# A nanobody against a Heimdallarchaeum THUMP domain-containing protein

The target is a THUMP domain-containing protein from Heimdallarchaeum.

Target sequence: MNEKNGLVISSARNFERSASSEVYYALTELLGYDDVTVYPVKKISGLSLAFFEQDSVTTLELLTRLVESDPSIFRFCLKLVPFQYEMSSSLDNFEQIGSLLSSKISSEHSWKILLRRRHTQLDRKSIISSIALKIANGKVDLENPDLIIIVEVIGQWSYVGLSPFSELSLSQYVHEQEFDDFSF

Starting nanobody, numbered sequentially along the chain: QVQLQESGGGLVQAGGSLRLSCAASGRTYGLSAMGWFRKAPGKEREFVAAINLKDGTTYYADSVKGRFAFSRDNAKNTVYLQMNSLKPEDTAVYYCVAAVNPKHILTGRDVLAYWGQGTQVTVSS

Predicted structure:
């Protein structure tokens, strides 16, 4: 289990490179980040990953501000999800991240787990239980949590984040940009 | 995500001194720069001073060099601006600013910086 700030990037099938390039440009040229890596996930359509040193939640907040001031920045990227940890996909590692996150959750906060799984045989209930049973603080609130434990299982690798929000959704901007190109 | 609270403004006679404080709270561990801008009536907001939190390098506008100085708390989430030899021309609302990249402050890209509410400094003759 390694601390690694990054984003899970969603796009339409066959637009992974385009979405990766957009995110790379935004992180390096618009945010001024150094040492940024962005690439499509091998053999999984519609997914790419970004890695950088800066806090991923703060980064996504800044990207939100950029999009609000210039909606044309993203034409192919549909969604960005923040994470702060990378680990191999195992129940033992999910228990370890649960213990680590327990120390970061205040007794006065509510939380939920948001799990997305791709290309894995690991059982959904087993993943959630491995994390949730280690969290000693706060209260579960599935409707209005203060914090979201984001879990993205992608084959043999998993990406986990603690965040006040689950994602930046960009689908409204992609639709607007493509509207004039469709005869409909 | 980052909140900035200024304090230390007020009324002072020309030649006097004030010390401004800015405390950052929230997700501050990604911040790499803090600084100050000021806005006087009828003028555009102008850069006053900045500090690179990683290496301690300070930057000052020519109009304040030698009179204003940064310092910071050991806690690293609070910076101070010591303002000496104040002039009536220093009268303005002073805004604390913070960013994850010093360029966001130094190049004036407002949308990428976090801003405080401002504190009034008034220098009377």
């Amino acid at each position: 289990m390694n601390e690694k700030n990054g984003l899970v990037i969603s796009s339409a099938r066959n637009f992974e490179r385009s979405a990766s390039s957009e995110v790379y440009y935004a992180l390096t040229e618009l945010l001024g980040y150094d040492d940024v890596t962005v690439y499509p996930v091998k053999k999984i359509s519609g997914l790419s990953l970004a890695f950088f040193e800066q806090d991923s939640v703060t980064t996504l907040e800044l990207l939100t501000r950029l999009v609000e001031s210039d909606p044309s920045i993203f034409r192919f990227c549909l969604k960005l999800v923040p994470f702060q940890y990378e680990m191999s996909s195992s129940l033992d590692n999910f228990e370890q991240i649960g213990s680590l996150l327990s120390s970061k959750i205040s007794s006065e906060h509510s939380w939920k787990i948001l799990l997305r799984r791709r290309h894995t045989q690991l059982d959904r209930k087993s993943i959630i239980s491995s994390i949730a049973l280690k969290i000693a603080n706060g209260k579960v609130d599935l409707e209005n949590p203060d914090l979201i434990i984001i879990v993205e299982v992608i084959g043999q690798w998993s990406y986990v984040g603690l965040s006040p929000f689950s994602e930046l959704s960009l689908s409204q901007y992609v639709h607007e940009q493509e509207f004039d190109d469709f005869s409909f | 995500q980052v909140q900035l609270q200024e304090s230390g403004g007020g009324l002072v006679q020309a030649g006097g001194s004030l010390r401004l404080s800015c405390a950052a709270s929230g997700r501050t561990y990604g911040l790499s720069a803090m600084g100050w801008f000021r806005k006087a009536p009828g003028k555009e907001r102008e850069f006053v001073a900045a500090i690179n939190l990683k290496d301690g390098t300070t930057y000052y506008a020519d109009s304040v060099k030698g009179r204003f100085a940064f310092s910071r708390d050991n806690a690293k989430n609070t910076v101070y601006l010591q303002m000496n030899s104040l002039k009536p021309e220093d009268t303005a609302v002073y805004y604390c600013v913070a960013a994850v990249n010093p360029k966001h402050i130094l190049t004036g890209r407002d949308v990428l910086a976090y801003w405080g509410q401002g504190t009034q400094v008034t220098v009377s003759s």

Every structure and outcome here is a computed prediction, and nothing has been measured in a lab.

## CDR3 and the target's helices

We begin with H104L+Y114K, both in the nanobody's CDR3. H104 rests on target L31 and hydrogen-bonds to its backbone, while Y114 lies against E61, L62 and R65 on a target helix and hydrogen-bonds to E61. The pair is predicted to impair binding. No reliable pose emerges, so we have no new contacts to inspect. Losing both rings may be costly, but we cannot divide the blame. The starting design remains our incumbent, the best so far.

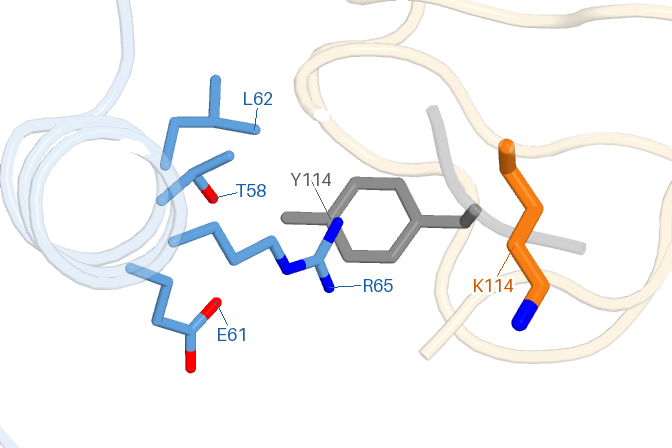
Y114K beside target T58, E61, L62 and R65, with the old side chain gray, the new one orange and target residues blue. Throughout, dashed lines are the polar contacts of just the one model drawn; some don't hold up in repeat predictions, and the text doesn't count them.

Next comes N101G, also in CDR3, where the asparagine hydrogen-bonds to the target backbone at L31 and G32. Computed binding goes down, and the placement becomes uncertain. Glycine has no side chain to make those bonds, and it may also loosen the loop.

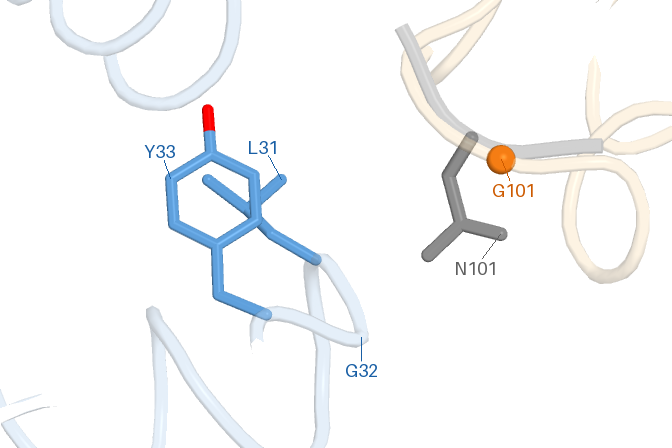
N101G near target L31, G32 and Y33.

Further along CDR3, we try V111Y. The valine leans on target R65, and its backbone hydrogen-bonds to the same residue. This substitution is predicted to be deleterious. We get no dependable structure, but a large ring could plausibly disturb the close approach that the backbone bond requires.

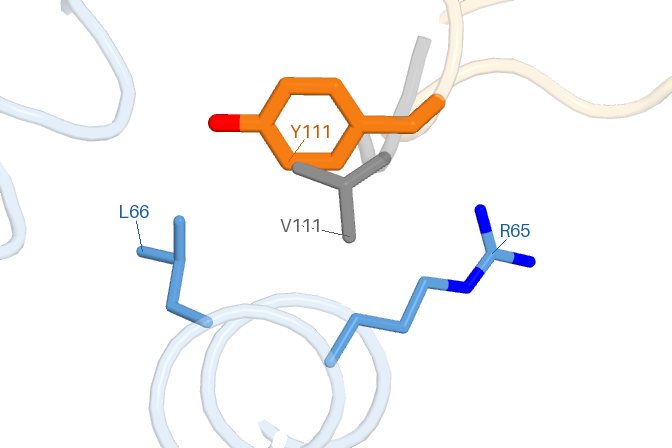
V111Y with target R65 and L66.

Now take R27S+V100I+V111G. R27, in CDR1, forms a salt bridge with target D55 and touches V57. In CDR3, V100 meets target L62, and V111 meets R65. The result is a predicted loss, with no settled pose. Serine cannot keep the salt bridge and glycine gives up the valine's packing, so the modest change to isoleucine cannot be judged separately.

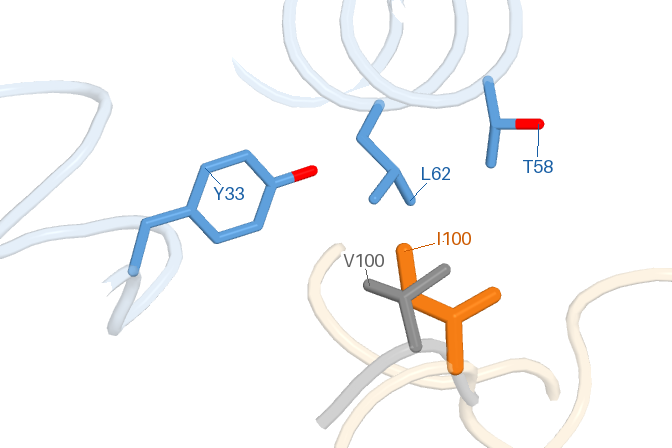
V100I among target Y33, T58 and L62.

## CDR1 and the far end of CDR3

R27K+N101V replaces both the arginine paired with target D55 and the asparagine bonded to the backbone of target L31 and G32. Computed binding falls, and the complex is poorly defined. Lysine keeps the charge but lacks arginine's broad, flat tip, and valine's side chain cannot hydrogen-bond. Either could matter.

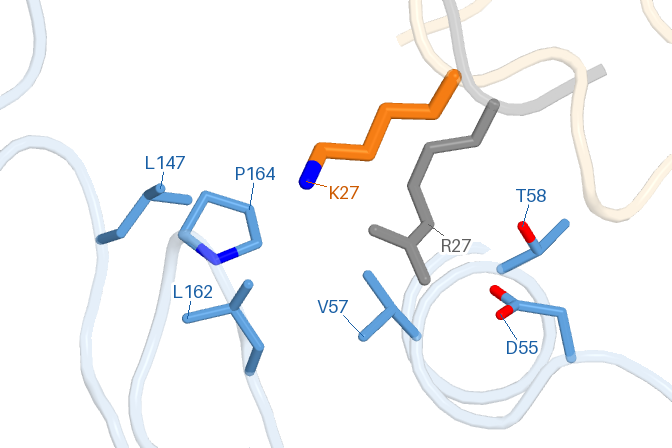
R27K with nearby target residues, including D55, V57, T58 and L162.

With A113Y+Y114Q, the tyrosine effectively shifts one place along CDR3. A113 hydrogen-bonds through its backbone to target R65, and Y114 covers target E61, L62 and R65. The change is predicted to impair binding. No trustworthy pose results, though one reading is that a ring at 113 cannot stand in for the ring at 114.

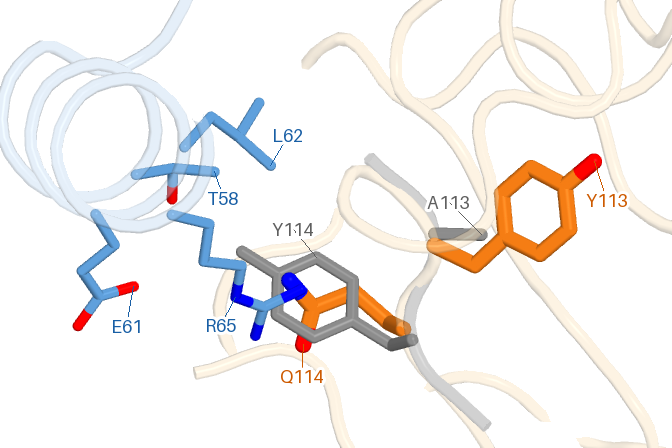
Y114Q and A113Y alongside target T58, E61, L62 and R65.

The next trial is R27Y+H104M+L112Y. R27 pairs with target D55, H104 engages target L31, and CDR3's L112 nestles among target L31, L62 and L66. Together they are predicted to be deleterious, and the binding position is unresolved. The set removes a charge and a hydrogen-bonding ring while bringing a hydroxyl to a leucine patch, so there are several suspects.

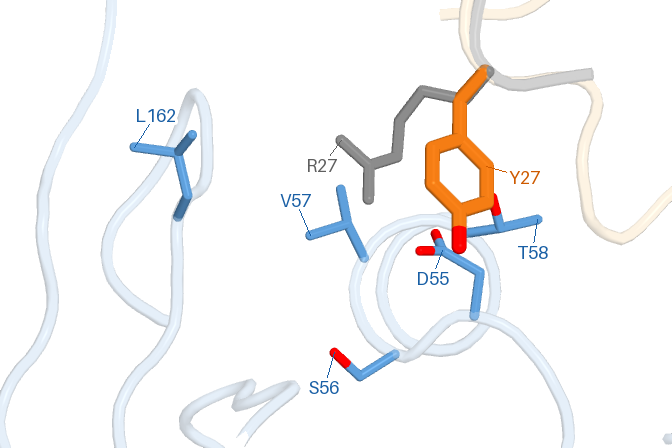
R27Y, laid onto the incumbent's pose, near target D55, V57, T58 and L162.

R27G changes only the arginine that reaches target D55 and V57. Computed binding goes down, again without a convincing pose. Because this substitution stands alone, it is our clearest evidence that R27 contributes, probably through its salt bridge and packing, although glycine's flexibility could play a part.

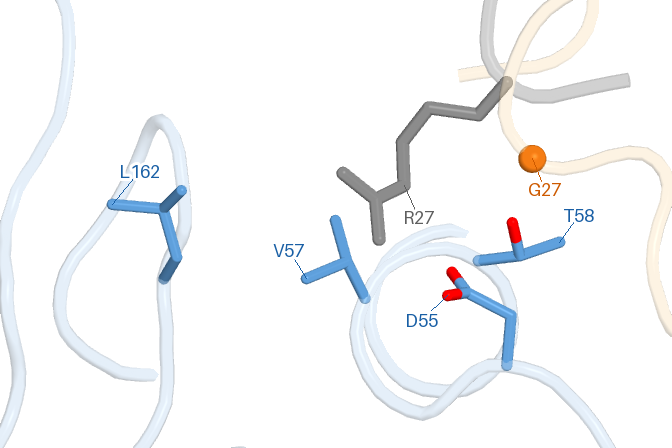
R27G beside target D55, V57, T58 and L162.

We return to CDR3 for Y114W, replacing the tyrosine that lies over target E61, L62 and R65 and bonds to E61. This is predicted to be beneficial. Tryptophan keeps those contacts, including the hydrogen bond, and also reaches target T58. Its larger ring system probably covers more of the helix while still offering a donor to the glutamate. The Y114W design becomes the incumbent.

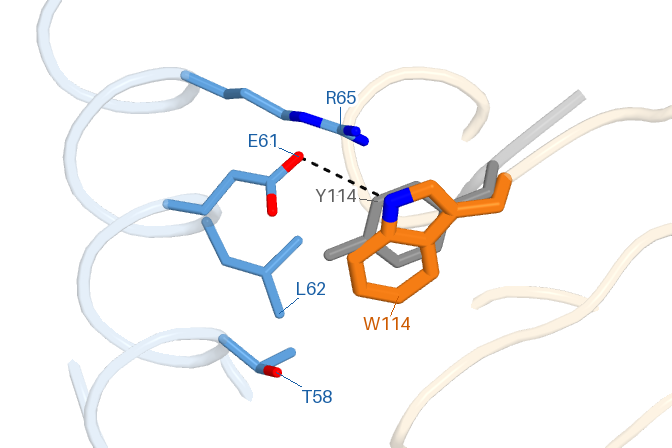
Y114W against target T58, E61, L62 and R65.

On that background we try L112F+A113S. L112 now touches target L31 and L66, and the backbone of A113 still bonds to target R65. Here we see a large predicted loss, and no reliable pose. Phenylalanine may be too bulky for the leucine patch, or serine may unsettle the neighbouring backbone.

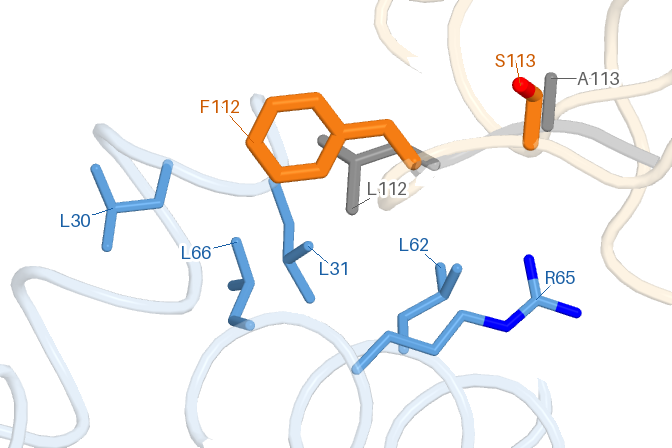
L112F and A113S near target L30, L31, L62, R65 and L66.

## CDR1 and the first half of CDR3

Consider R27V+N101Q+H104F. R27 holds the salt bridge to target D55, N101 bonds to the backbone of target G32, and H104 bonds to and rests on target L31. Computed binding drops sharply, leaving the placement in doubt. Valine and phenylalanine cannot make the original polar contacts, and glutamine changes the reach of the amide, so the damage may be cumulative.

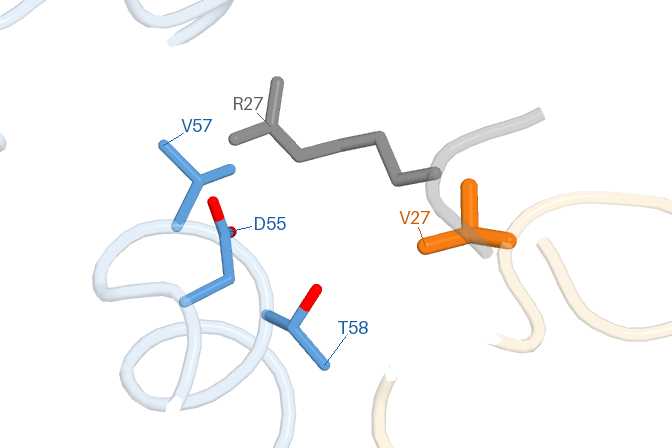
R27V with target D55, V57 and T58.

Y29F+N101E comes next. Y29, in CDR1, only grazes target E53 and D55 in the incumbent, and N101 bonds to the backbone of target G32. The pair is predicted to improve binding greatly. F29 settles against target D55 and makes a backbone hydrogen bond to T58, while E101 bonds to target Q54.

Other contacts shift too. R27 gains a hydrogen bond to target T58, and V100 reaches target Q54 and T58. Meanwhile, H104 stops packing against target L31, L112 leaves target L66, and W114 loses its bond to target E61. The nanobody seems to reseat toward Q54 and T58, though neither substitution can take the credit alone. Both join W114 in the new incumbent.

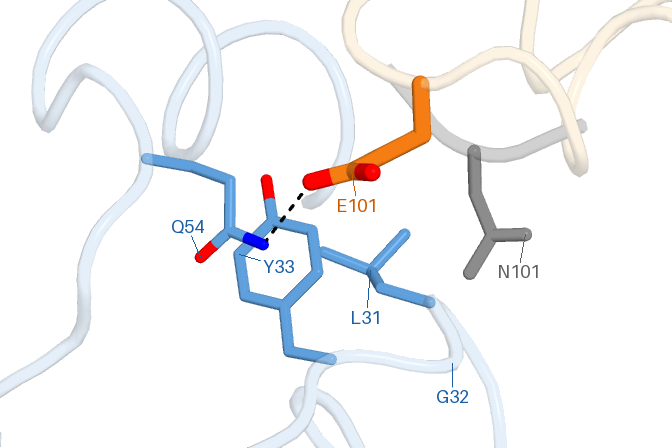
N101E among target L31, G32, Y33 and Q54.

Within CDR3, we now make V100F+P102I+V111I. V100 touches target Q54, T58 and L62, and P102 has no lasting contact with the target. V111 lies against target R65 and L66, with its backbone bonded to R65. Computed binding goes up. F100 keeps the valine's partners and adds target Y33, I111 preserves the earlier contacts, and I102 still makes no steady ones.

The framework residue Q1 now lies against target V57 and T58 and bonds through its backbone to E61. In exchange, a bond from R27 to target T58, the packing of F29 on target D55 and the bond from E101 to target Q54 disappear. Better filling of the space between target Y33 and L62 is a plausible explanation, but F100 is not tested alone. All three substitutions carry forward.

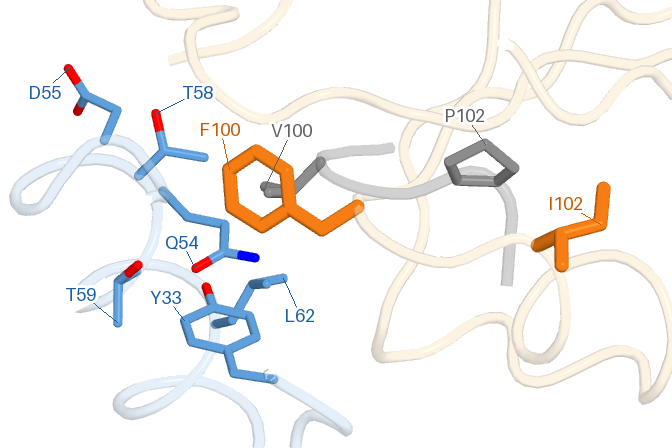
V100F and P102I, with target residues including Y33, Q54, T58 and L62.

Then comes F29W+G30E+K103R. F29 now rests on target E53 and Q54 and shares a backbone-to-backbone hydrogen bond with D55. Its neighbour G30 brushes target E53 and Q54, and CDR3's K103 skims target G32. The set is predicted to be strongly deleterious, and no dependable pose is found. Tryptophan may crowd this target loop, or the new glutamate may be repelled by target E53 and D55.

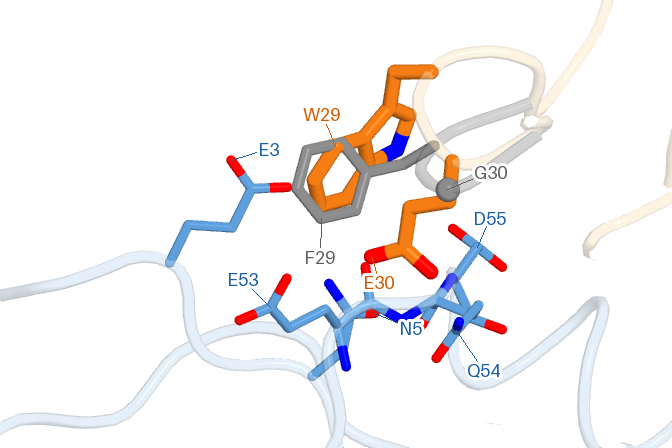
F29W and G30E, laid onto the incumbent's pose, near target E53, Q54 and D55.

## The aromatic positions and their neighbours

W114Y restores the original tyrosine. In the incumbent, the tryptophan covers target T58, E61 and L62 and once again hydrogen-bonds to E61. The reversal brings a large predicted loss. Tyrosine touches only target R65, and Q1 loses its hold on target V57, T58 and E61. New contacts from E101 to target Y33 and Q54, and from K103 to the backbone of target G32, do not compensate. Tryptophan is thus favored in two backgrounds, probably because it anchors the nanobody along the helix.

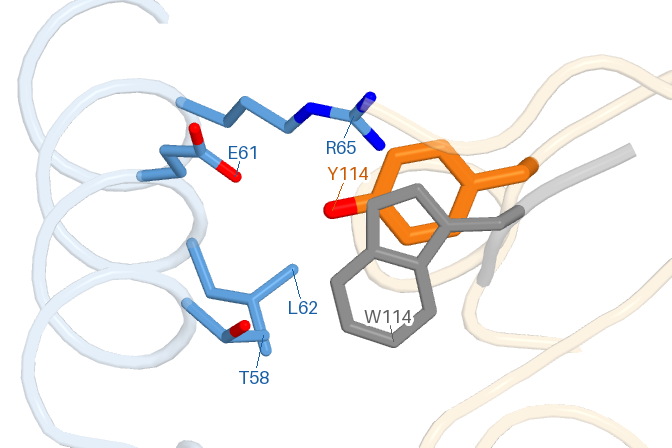
W114Y beside target T58, E61, L62 and R65.

Now try E101F+I111E+A113Y. E101 touches target G32 and sits near the like charge of D34. I111 lies against target R65 and L66, and the backbones of both I111 and A113 bond to R65. Computed binding goes down steeply. F101 contacts target G32 and Y33, and both backbone bonds survive. However, E111 loses the isoleucine's packing and forms no salt bridge with R65, while L112 leaves target L66 and Q1 leaves target T58. The lost packing may outweigh any relief of charge repulsion, though the individual effects are unknown.

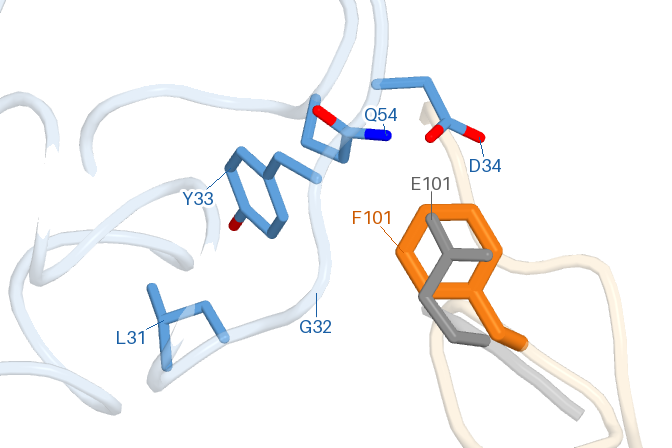
E101F near target L31, G32, Y33, D34 and Q54.

In F29K+F100L, we replace the ring lying on target E53 and Q54 and the ring spanning target Y33, Q54, T58 and L62. This is predicted to impair binding severely. K29 forms a salt bridge with target E3 but gives up the old loop contacts, and L100 keeps only target Q54 and T58. Q1 also loses its contacts with the target helix. E101 gains a bond to target Q54, K103 bonds to the backbone of target G32, and L112 touches target L31, but these apparently cannot replace what the rings provide.

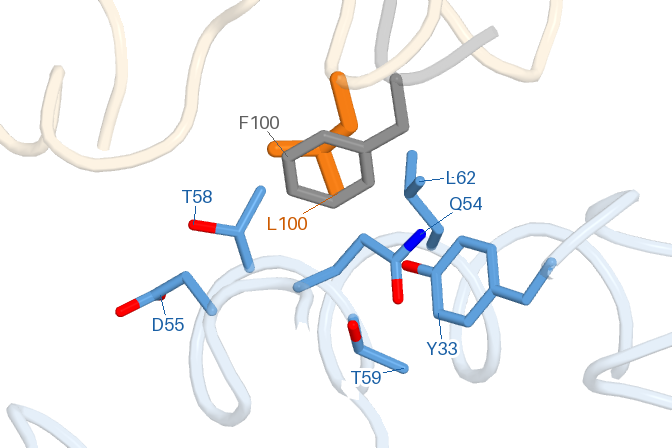
F100L among target residues including Y33, Q54, T58 and L62.

## The whole interface

The best design carries Y29F+V100F+N101E+P102I+V111I+Y114W. Its predicted binding is far better than that of the starting nanobody, and its interface is modelled with confidence.

Final sequence: QVQLQESGGGLVQAGGSLRLSCAASGRTFGLSAMGWFRKAPGKEREFVAAINLKDGTTYYADSVKGRFAFSRDNAKNTVYLQMNSLKPEDTAVYYCVAAFEIKHILTGRDILAWWGQGTQVTVSS

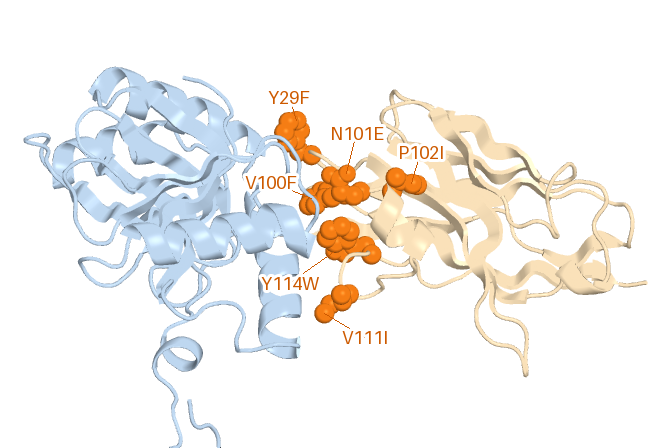
The final complex, with the target pale blue, the nanobody pale orange and the side chains that differ from the start as orange spheres.

What does this target want? The predictions favor broad aromatic packing along its helix from T58 to L62. Tryptophan at nanobody position 114 has the firmest support, combining coverage with a hydrogen bond to target E61, and Q1 lies against the same helix. Phenylalanine at 100 spans the gap to target Y33, and phenylalanine at 29 rests on the target loop at E53 and Q54, although both are judged only in combinations.

Around these rings, the predictions favor arginine at 27 for target D55 and histidine at 104 for the backbone of target L31. They also favor aliphatic side chains at 111 and 112 against target L66, with alanine at 113 and the backbone bonds to target R65 intact. Glutamate at 101 belongs to the best design, but its own contribution is uncertain, and it sits close to target D34.

The changes they disfavor most clearly are stripping position 27 or 101 to glycine, putting tyrosine at 111 and shrinking the ring at 114. Combinations that add rings at 112 or 113, or trade packing at 29 or 111 for a charge, also lower computed binding.